# Refining a nanobody against a Streptomyces DUF5133 protein

A tyrosine on one of the target's helices marks this site, and the starting nanobody packs framework side chains against it. The target is a DUF5133 domain-containing protein from Streptomyces, possibly one domain of it. All structures and binding outcomes here come from computation, not measurement.

Target sequence: MLLPDRNTVERLLRHYRTQEQSVLDGPCDLSVRRRFEDTAYTLCVLMGVRSTAEALVAAERYVATRASL

Starting nanobody: QVQLVESGGGLVQAGGSLKVSCAASGRTISNYTLAWFRQAPGKEREFVSGIRPGGSTLYADSVKGRFTISRDNTKNTVSLQMDSLKPEDTAVYYCAALKVDYDDDDVEIVTLYWGQGTQVTVSS

Computed backbone of the complex, before any changes:
Amino acid sequence: MLLPDRNTVERLLRHYRTQEQSVLDGPCDLSVRRRFEDTAYTLCVLMGVRSTAEALVAAERYVATRASL
Amino acid sequence: QVQLVESGGGLVQAGGSLKVSCAASGRTISNYTLAWFRQAPGKEREFVSGIRPGGSTLYADSVKGRFTISRDNTKNTVSLQMDSLKPEDTAVYYCAALKVDYDDDDVEIVTLYWGQGTQVTVSS
């Protein structure tokens, strides 16, 4: 299985955390909630995992792993 | 804008096979990652399979070895061949197309297009 681009995954994780905070901070329109859900589903596609919860864990680990060379 | 329309869903007995297809219109999707998701009643939508522009494939563990994703860029379609079907595979199957772009300010834009879904029912 080919590995996804680490920078893309890292940026998506940052977008997810920002969008999550916006949803949690109060009422938001449907488009904001839709973008939040779609960011999570995008991570599912990139990480090749079934659920959004698994995708976040996989993406966090992937971004945190660095080759020290 | 991309519009995605799934077809090929239906009723099949356990152990059987079924092929679902997704036709895109509005734009060529050859440079998109294409995917199938599914959602059973009362459950969250889940990733099933994906295929990148270069042809590399991804499968959720629960379908690996039974499902085969393919794309046909000349017909602007993605298909999912489903073999050895189980009642647990019963769901609405959604086609998805993923593009990652940047706007004029170098802000990343992620666009995920969805089809309307096609019902797959696997009877015991």

Residues are numbered sequentially along each chain, not by an antibody scheme. Every replacement is in the binder, and each mutant is compared with the template, the best design so far.

## E108->I

Binder E108, in CDR3, lies against target R11 and H15. How would E108->I change the interaction?

Prediction: It would strengthen it.

The isoleucine keeps target H15 and reaches L12, so a nonpolar side chain probably suits this patch better than a carboxylate. This mutant becomes the template.

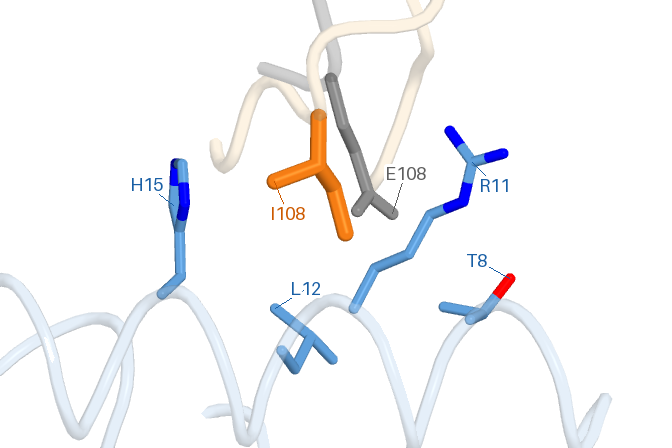
E108->I beside target R11, L12 and H15, with the old side chain gray, the new one orange and target residues blue. Only one of the repeated predictions is pictured each time, with dashes for its possible hydrogen bonds; the discussion ignores those that don't recur across predictions.

## V100->I/V110->S

In CDR3, V100 grazes target T8 and T42, and V110 grazes L12, D38 and T42. Does V100->I/V110->S at least match the template?

Prediction: Yes, and surpasses it.

I100 packs against target T8 and L46, while S110 makes little contact. The longer isoleucine may fill space better, though neither replacement is tested alone. Both carry forward.

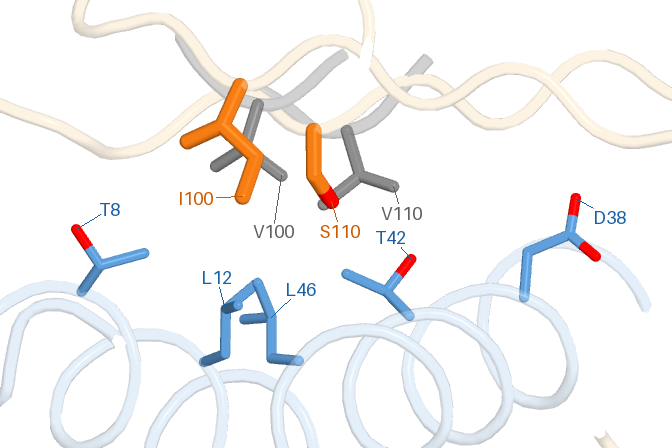
V100->I/V110->S with target T8, L12, T42 and L46.

## L98->Q

L98 in CDR3 rests on target T42 and V45. Is binding lower or higher after L98->Q?

Prediction: Much lower.

Glutamine keeps target T42 but loses V45, and binder I100 leaves target T8. A polar amide probably fits this hydrophobic spot poorly. L98 stays.

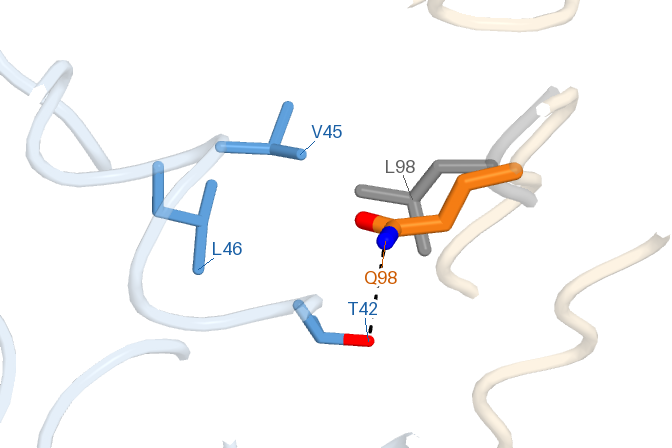
L98->Q with target T42, V45 and L46.

## T33->I

T33 in CDR1 only brushes target V45. Is binding preserved with T33->I?

Prediction: Yes, essentially preserved.

Isoleucine brushes target L46 as well, apparently too lightly to matter. The template is unchanged.

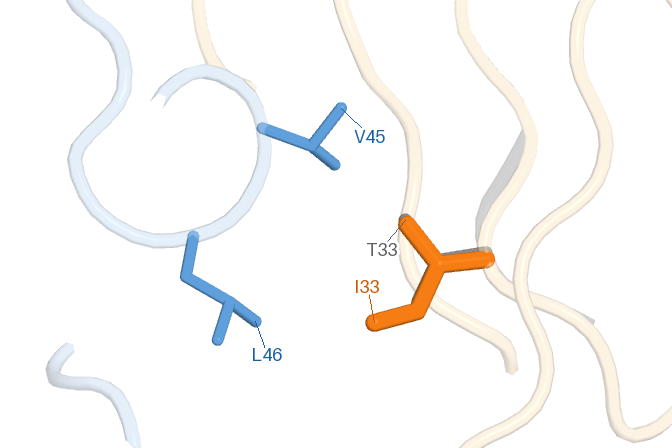
T33->I with target V45 and L46.

## T33->I/D106->Y/V107->D

T33 again skims target V45. In CDR3, D106 forms a salt bridge and a backbone hydrogen bond with target R11, while V107 has no steady contact. Is T33->I/D106->Y/V107->D an upgrade?

Prediction: Yes, it's an upgrade.

Y106 keeps the backbone bond, while D107 takes over the salt bridge and hydrogen-bonds to target H15. Since T33->I alone changes little, the gain may come from the CDR3 pair relocating the negative charge. All three are kept.

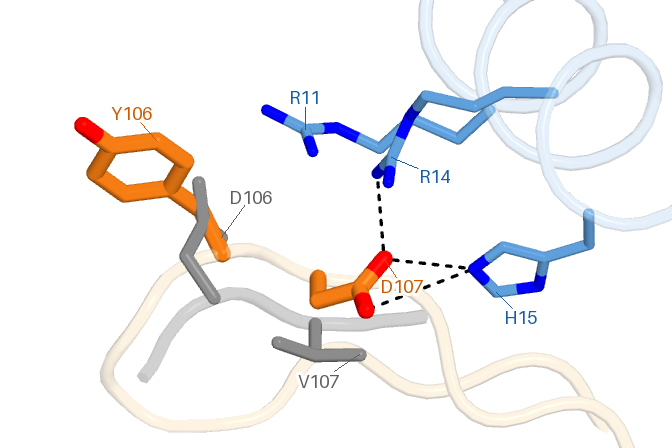
D106->Y/V107->D with target R11, R14 and H15.

## R52->I/L112->F

R52 in CDR2 hydrogen-bonds to the backbone of target L2, and L112 in CDR3 packs against target D38. What would R52->I/L112->F do to the interaction?

Prediction: It would weaken it.

I52 trades the hydrogen bond for packing. F112 spreads onto target Y41 and T42, while binder I108 loses target H15. Either the lost bond or the added bulk could be responsible, and neither replacement is kept.

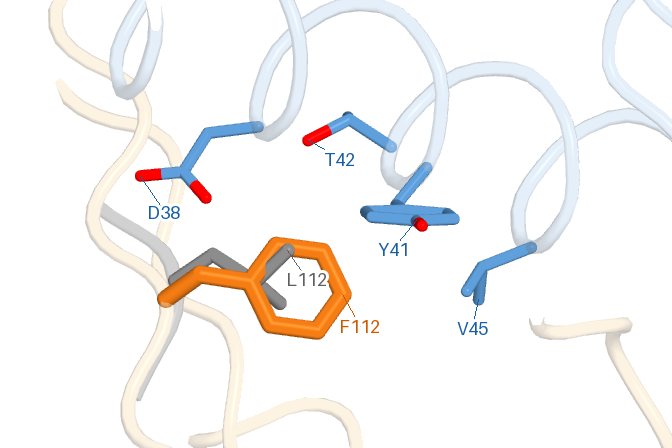
L112->F with target D38, Y41 and T42.

## D107->V/L112->W

Binder D107 pairs with target R11 and H15, and L112 sits on target D38. Does D107->V/L112->W clear the bar set by the template?

Prediction: No, it falls far short.

V107 gives up the polar bonds. W112 reaches target Y41, T42 and V45 and makes hydrogen bonds, but binder L98 loses target V45 and framework E46 loses its salt bridge to target R50. Crowding may compound the loss of the aspartate. The template stands.

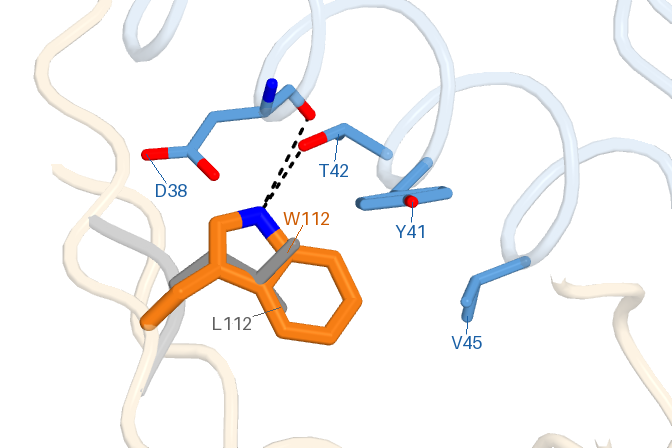
L112->W with target D38, Y41, T42 and V45.

## L58->F/S110->Y

L58 in CDR2 touches target M1 and G48, while S110 scarcely reaches target L12. Is binding lower or higher after L58->F/S110->Y?

Prediction: Higher.

F58 packs against target V45 and G48. Y110 lies against target L12, H15, R35 and T39, hydrogen-bonding to Q19, T39 and, through backbone, R35. A ring with a polar tip seems suited to this mixed surface, though F58 may also contribute. Both enter the template.

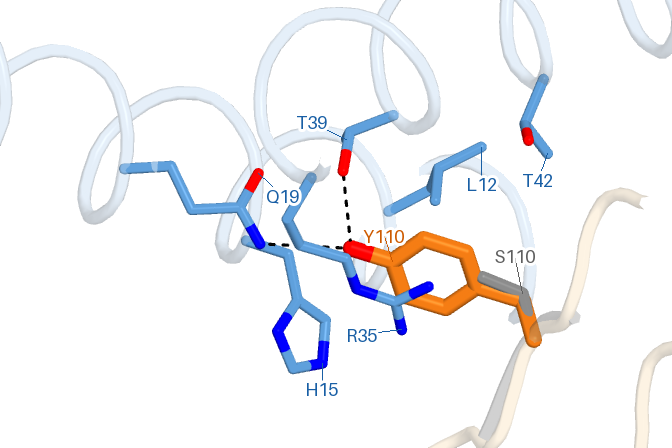
S110->Y with target L12, H15, Q19, R35 and T39.

## F58->M/Y110->L

Binder F58 covers target V45 and G48, and Y110 spans target L12, H15, Q19, R35 and T39. Is binding preserved with F58->M/Y110->L?

Prediction: No, it's greatly reduced.

M58 retains only target V45. L110 contacts target L12, D38 and T42 without the tyrosine's hydrogen bonds. Both losses may count, and both rings stay.

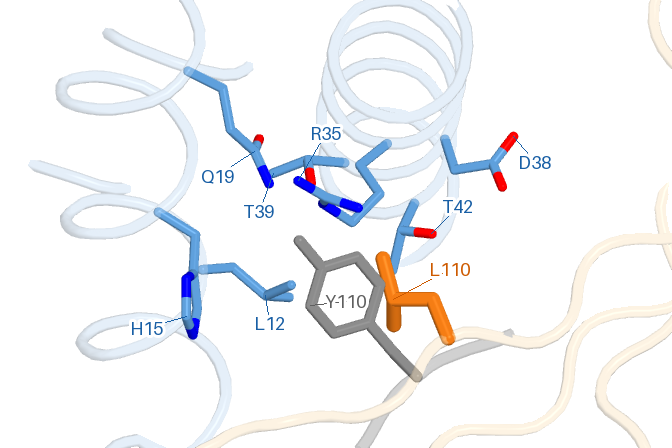
Y110->L with target L12, H15, Q19, D38 and T42.

## A35->V/Y110->Q

A35 in CDR1 grazes target V45, while Y110 has hydrogen-bond partners in target Q19, R35 and T39. Is A35->V/Y110->Q an upgrade?

Prediction: No, it's a downgrade.

V35 now packs against target V45. Q110 bonds to target T39 and T42 but leaves L12, H15, Q19 and R35, suggesting that polarity cannot replace the ring's coverage. Neither is adopted.

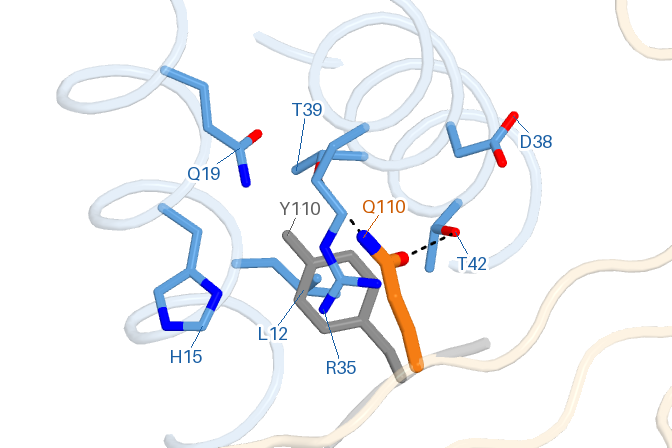
Y110->Q with target L12, Q19, T39 and T42.

## Y110->L

Here only binder Y110 changes, the residue that stretches from target L12 and H15 across to R35 and T39. How would Y110->L affect the interaction?

Prediction: It would weaken it.

Leucine packs only against target L12 and T42, and binder Y102 loses hydrogen bonds to target N7 and the T8 backbone. Hydrophobicity alone seems insufficient, so Y110 stays. The steeper drop with F58->M added suggests that F58 matters too.

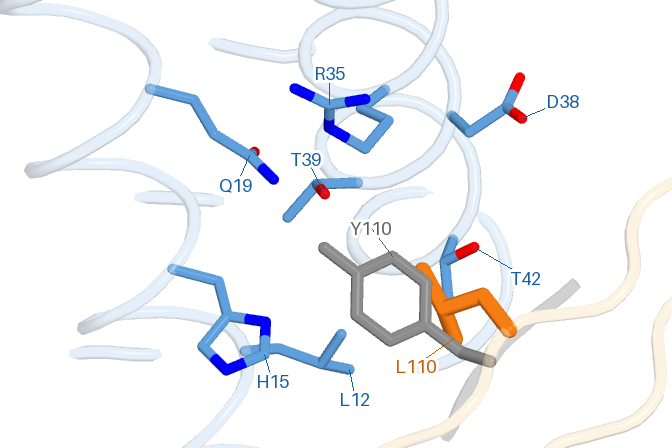
Y110->L with target L12, H15, T39 and T42.

## D107->K/Y110->E

In this template, D107 hydrogen-bonds to target H15, which Y110 also packs against. Is D107->K/Y110->E at least as good?

Prediction: No, it falls well below the template.

K107 finds no steady partner, perhaps repelled by target R11. E110 retains only target L12 and T39, and binder Y102 loses its bonds to target D5, N7 and T8. The template is retained.

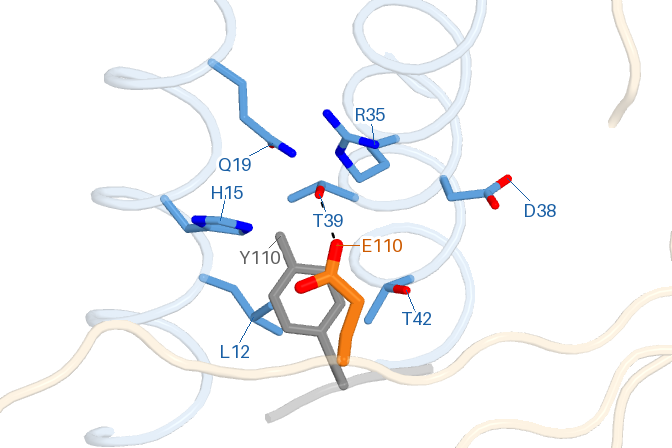
Y110->E with target L12, H15, R35 and T39.

## I33->L/R52->G/Y110->K

Binder I33 skims target V45 and L46, R52 now packs against target L2, and Y110 occupies the surface around target T39. Is binding lower or higher after I33->L/R52->G/Y110->K?

Prediction: Far lower.

L33 behaves like isoleucine, but G52 loses contact. K110 lies along target L12, D38, T39 and T42 without hydrogen bonds. Positions 52 and 110 are the likelier causes, and nothing carries forward.

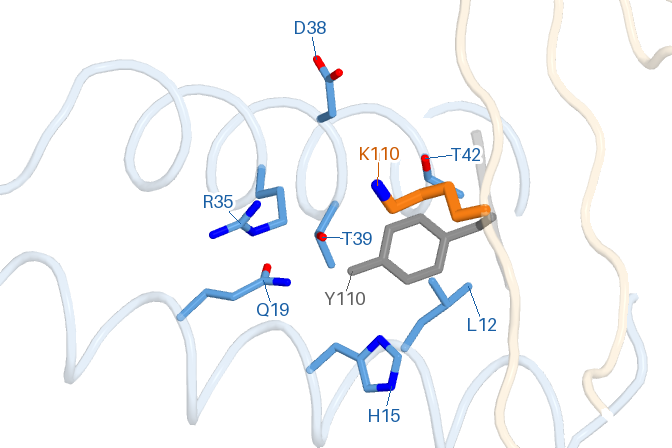
Y110->K with target L12, D38, T39 and T42.

## S56->M/I108->R/Y110->A

S56 in CDR2 touches target L2. I108 packs against target T8, R11, L12 and H15, sharing the last two with Y110. Is binding preserved with S56->M/I108->R/Y110->A?

Prediction: No, it's sharply reduced.

M56 still touches target L2, but R108 has no steady contact and A110 hardly any. Uncovering target L12 and H15 probably costs the most. The mutant is dropped.

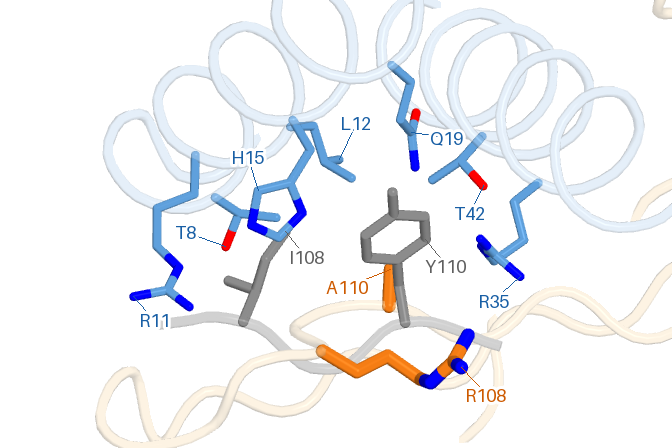
I108->R/Y110->A with target T8, R11, L12 and H15.

## L112->F

Binder L112 rests against target D38 and Y41. Is L112->F by itself an upgrade?

Prediction: No, it's a step down.

Phenylalanine adds target T42 and V45, yet binder Y102 loses bonds to target N7 and the T8 backbone. As with tryptophan, extra bulk may unsettle contacts elsewhere. L112 stays.

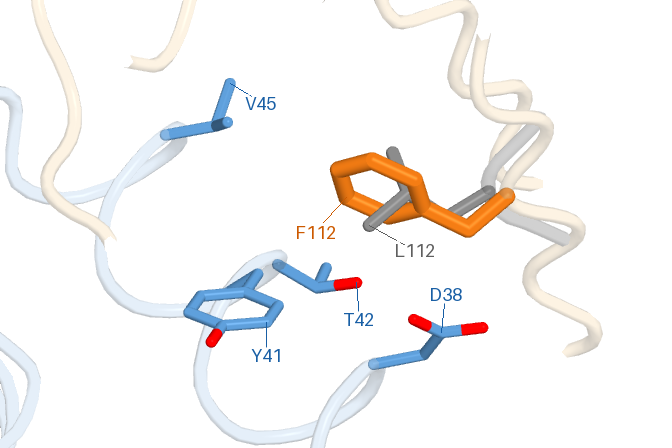
L112->F with target D38, Y41, T42 and V45.

## Y102->N/D107->S/I108->T

Y102 in CDR3 hydrogen-bonds to target D5, N7 and T8. D107 bonds to target H15, and I108 packs beside it. How would Y102->N/D107->S/I108->T change the interaction?

Prediction: It would weaken it.

N102 has no steady contact, S107 and T108 merely graze target R11, and Y110 loses target H15 and Q19. These small side chains probably cannot reach far enough, though their effects cannot be separated. None is kept.

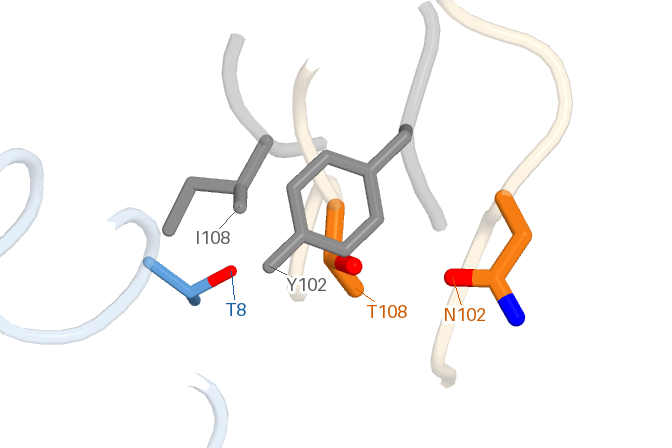
Y102->N/I108->T near target T8, with the old binder laid onto the new pose.

## S56->R/Y110->D

Binder S56 lies against target L2, and Y110 links target L12 and H15 with R35 and T39. Does S56->R/Y110->D meet the template's standard?

Prediction: No, it misses by a wide margin.

R56 keeps target L2, but binder R52 loses it. D110 makes no steady contact, probably being too short and too costly to bury. The template holds.

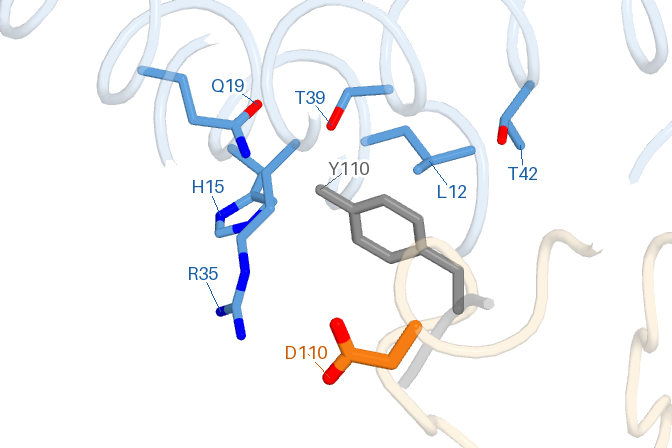
Y110->D with target L12, H15, Q19, R35 and T39.

## The final design

The best design is the template formed by L58->F/S110->Y. Relative to the start it carries T33->I/L58->F/V100->I/D106->Y/V107->D/E108->I/V110->Y. It is predicted to bind far better, with a confidently modelled interface.

Final sequence: QVQLVESGGGLVQAGGSLKVSCAASGRTISNYILAWFRQAPGKEREFVSGIRPGGSTFYADSVKGRFTISRDNTKNTVSLQMDSLKPEDTAVYYCAALKIDYDDDYDIIYTLYWGQGTQVTVSS

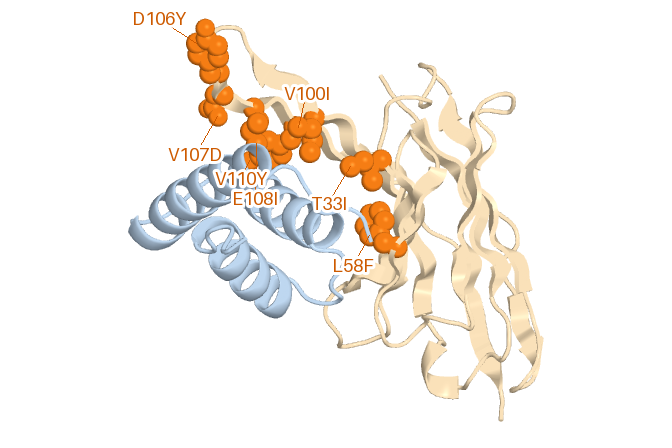
The final complex, with the target pale blue, the binder pale orange and side chains that differ from the start as orange spheres.

## What this target wants

The predictions favor hydrophobic cover with well-placed polar groups. In CDR3, that means leucine at 98 against target T42 and V45, isoleucine at 100 against T8 and L46, and isoleucine at 108 against L12 and H15. Tyrosine at 110 supplies both packing and hydrogen bonds, and every mutant replacing it is predicted to bind less well. Binder Y102 bonding near target N7, D107 bonding to target H15 and F58 over target V45 also look worth keeping, though none is tested alone.

The framework contacts persist from start to finish but are never varied: binder F37, R45 and W114 meet target Y41, while E46 and F47 hold target R50.

The predictions argue against glutamine at 98, aromatic bulk in place of L112, and small or charged side chains at 108 and 110. As position 112 shows, touching more of the target need not improve predicted binding.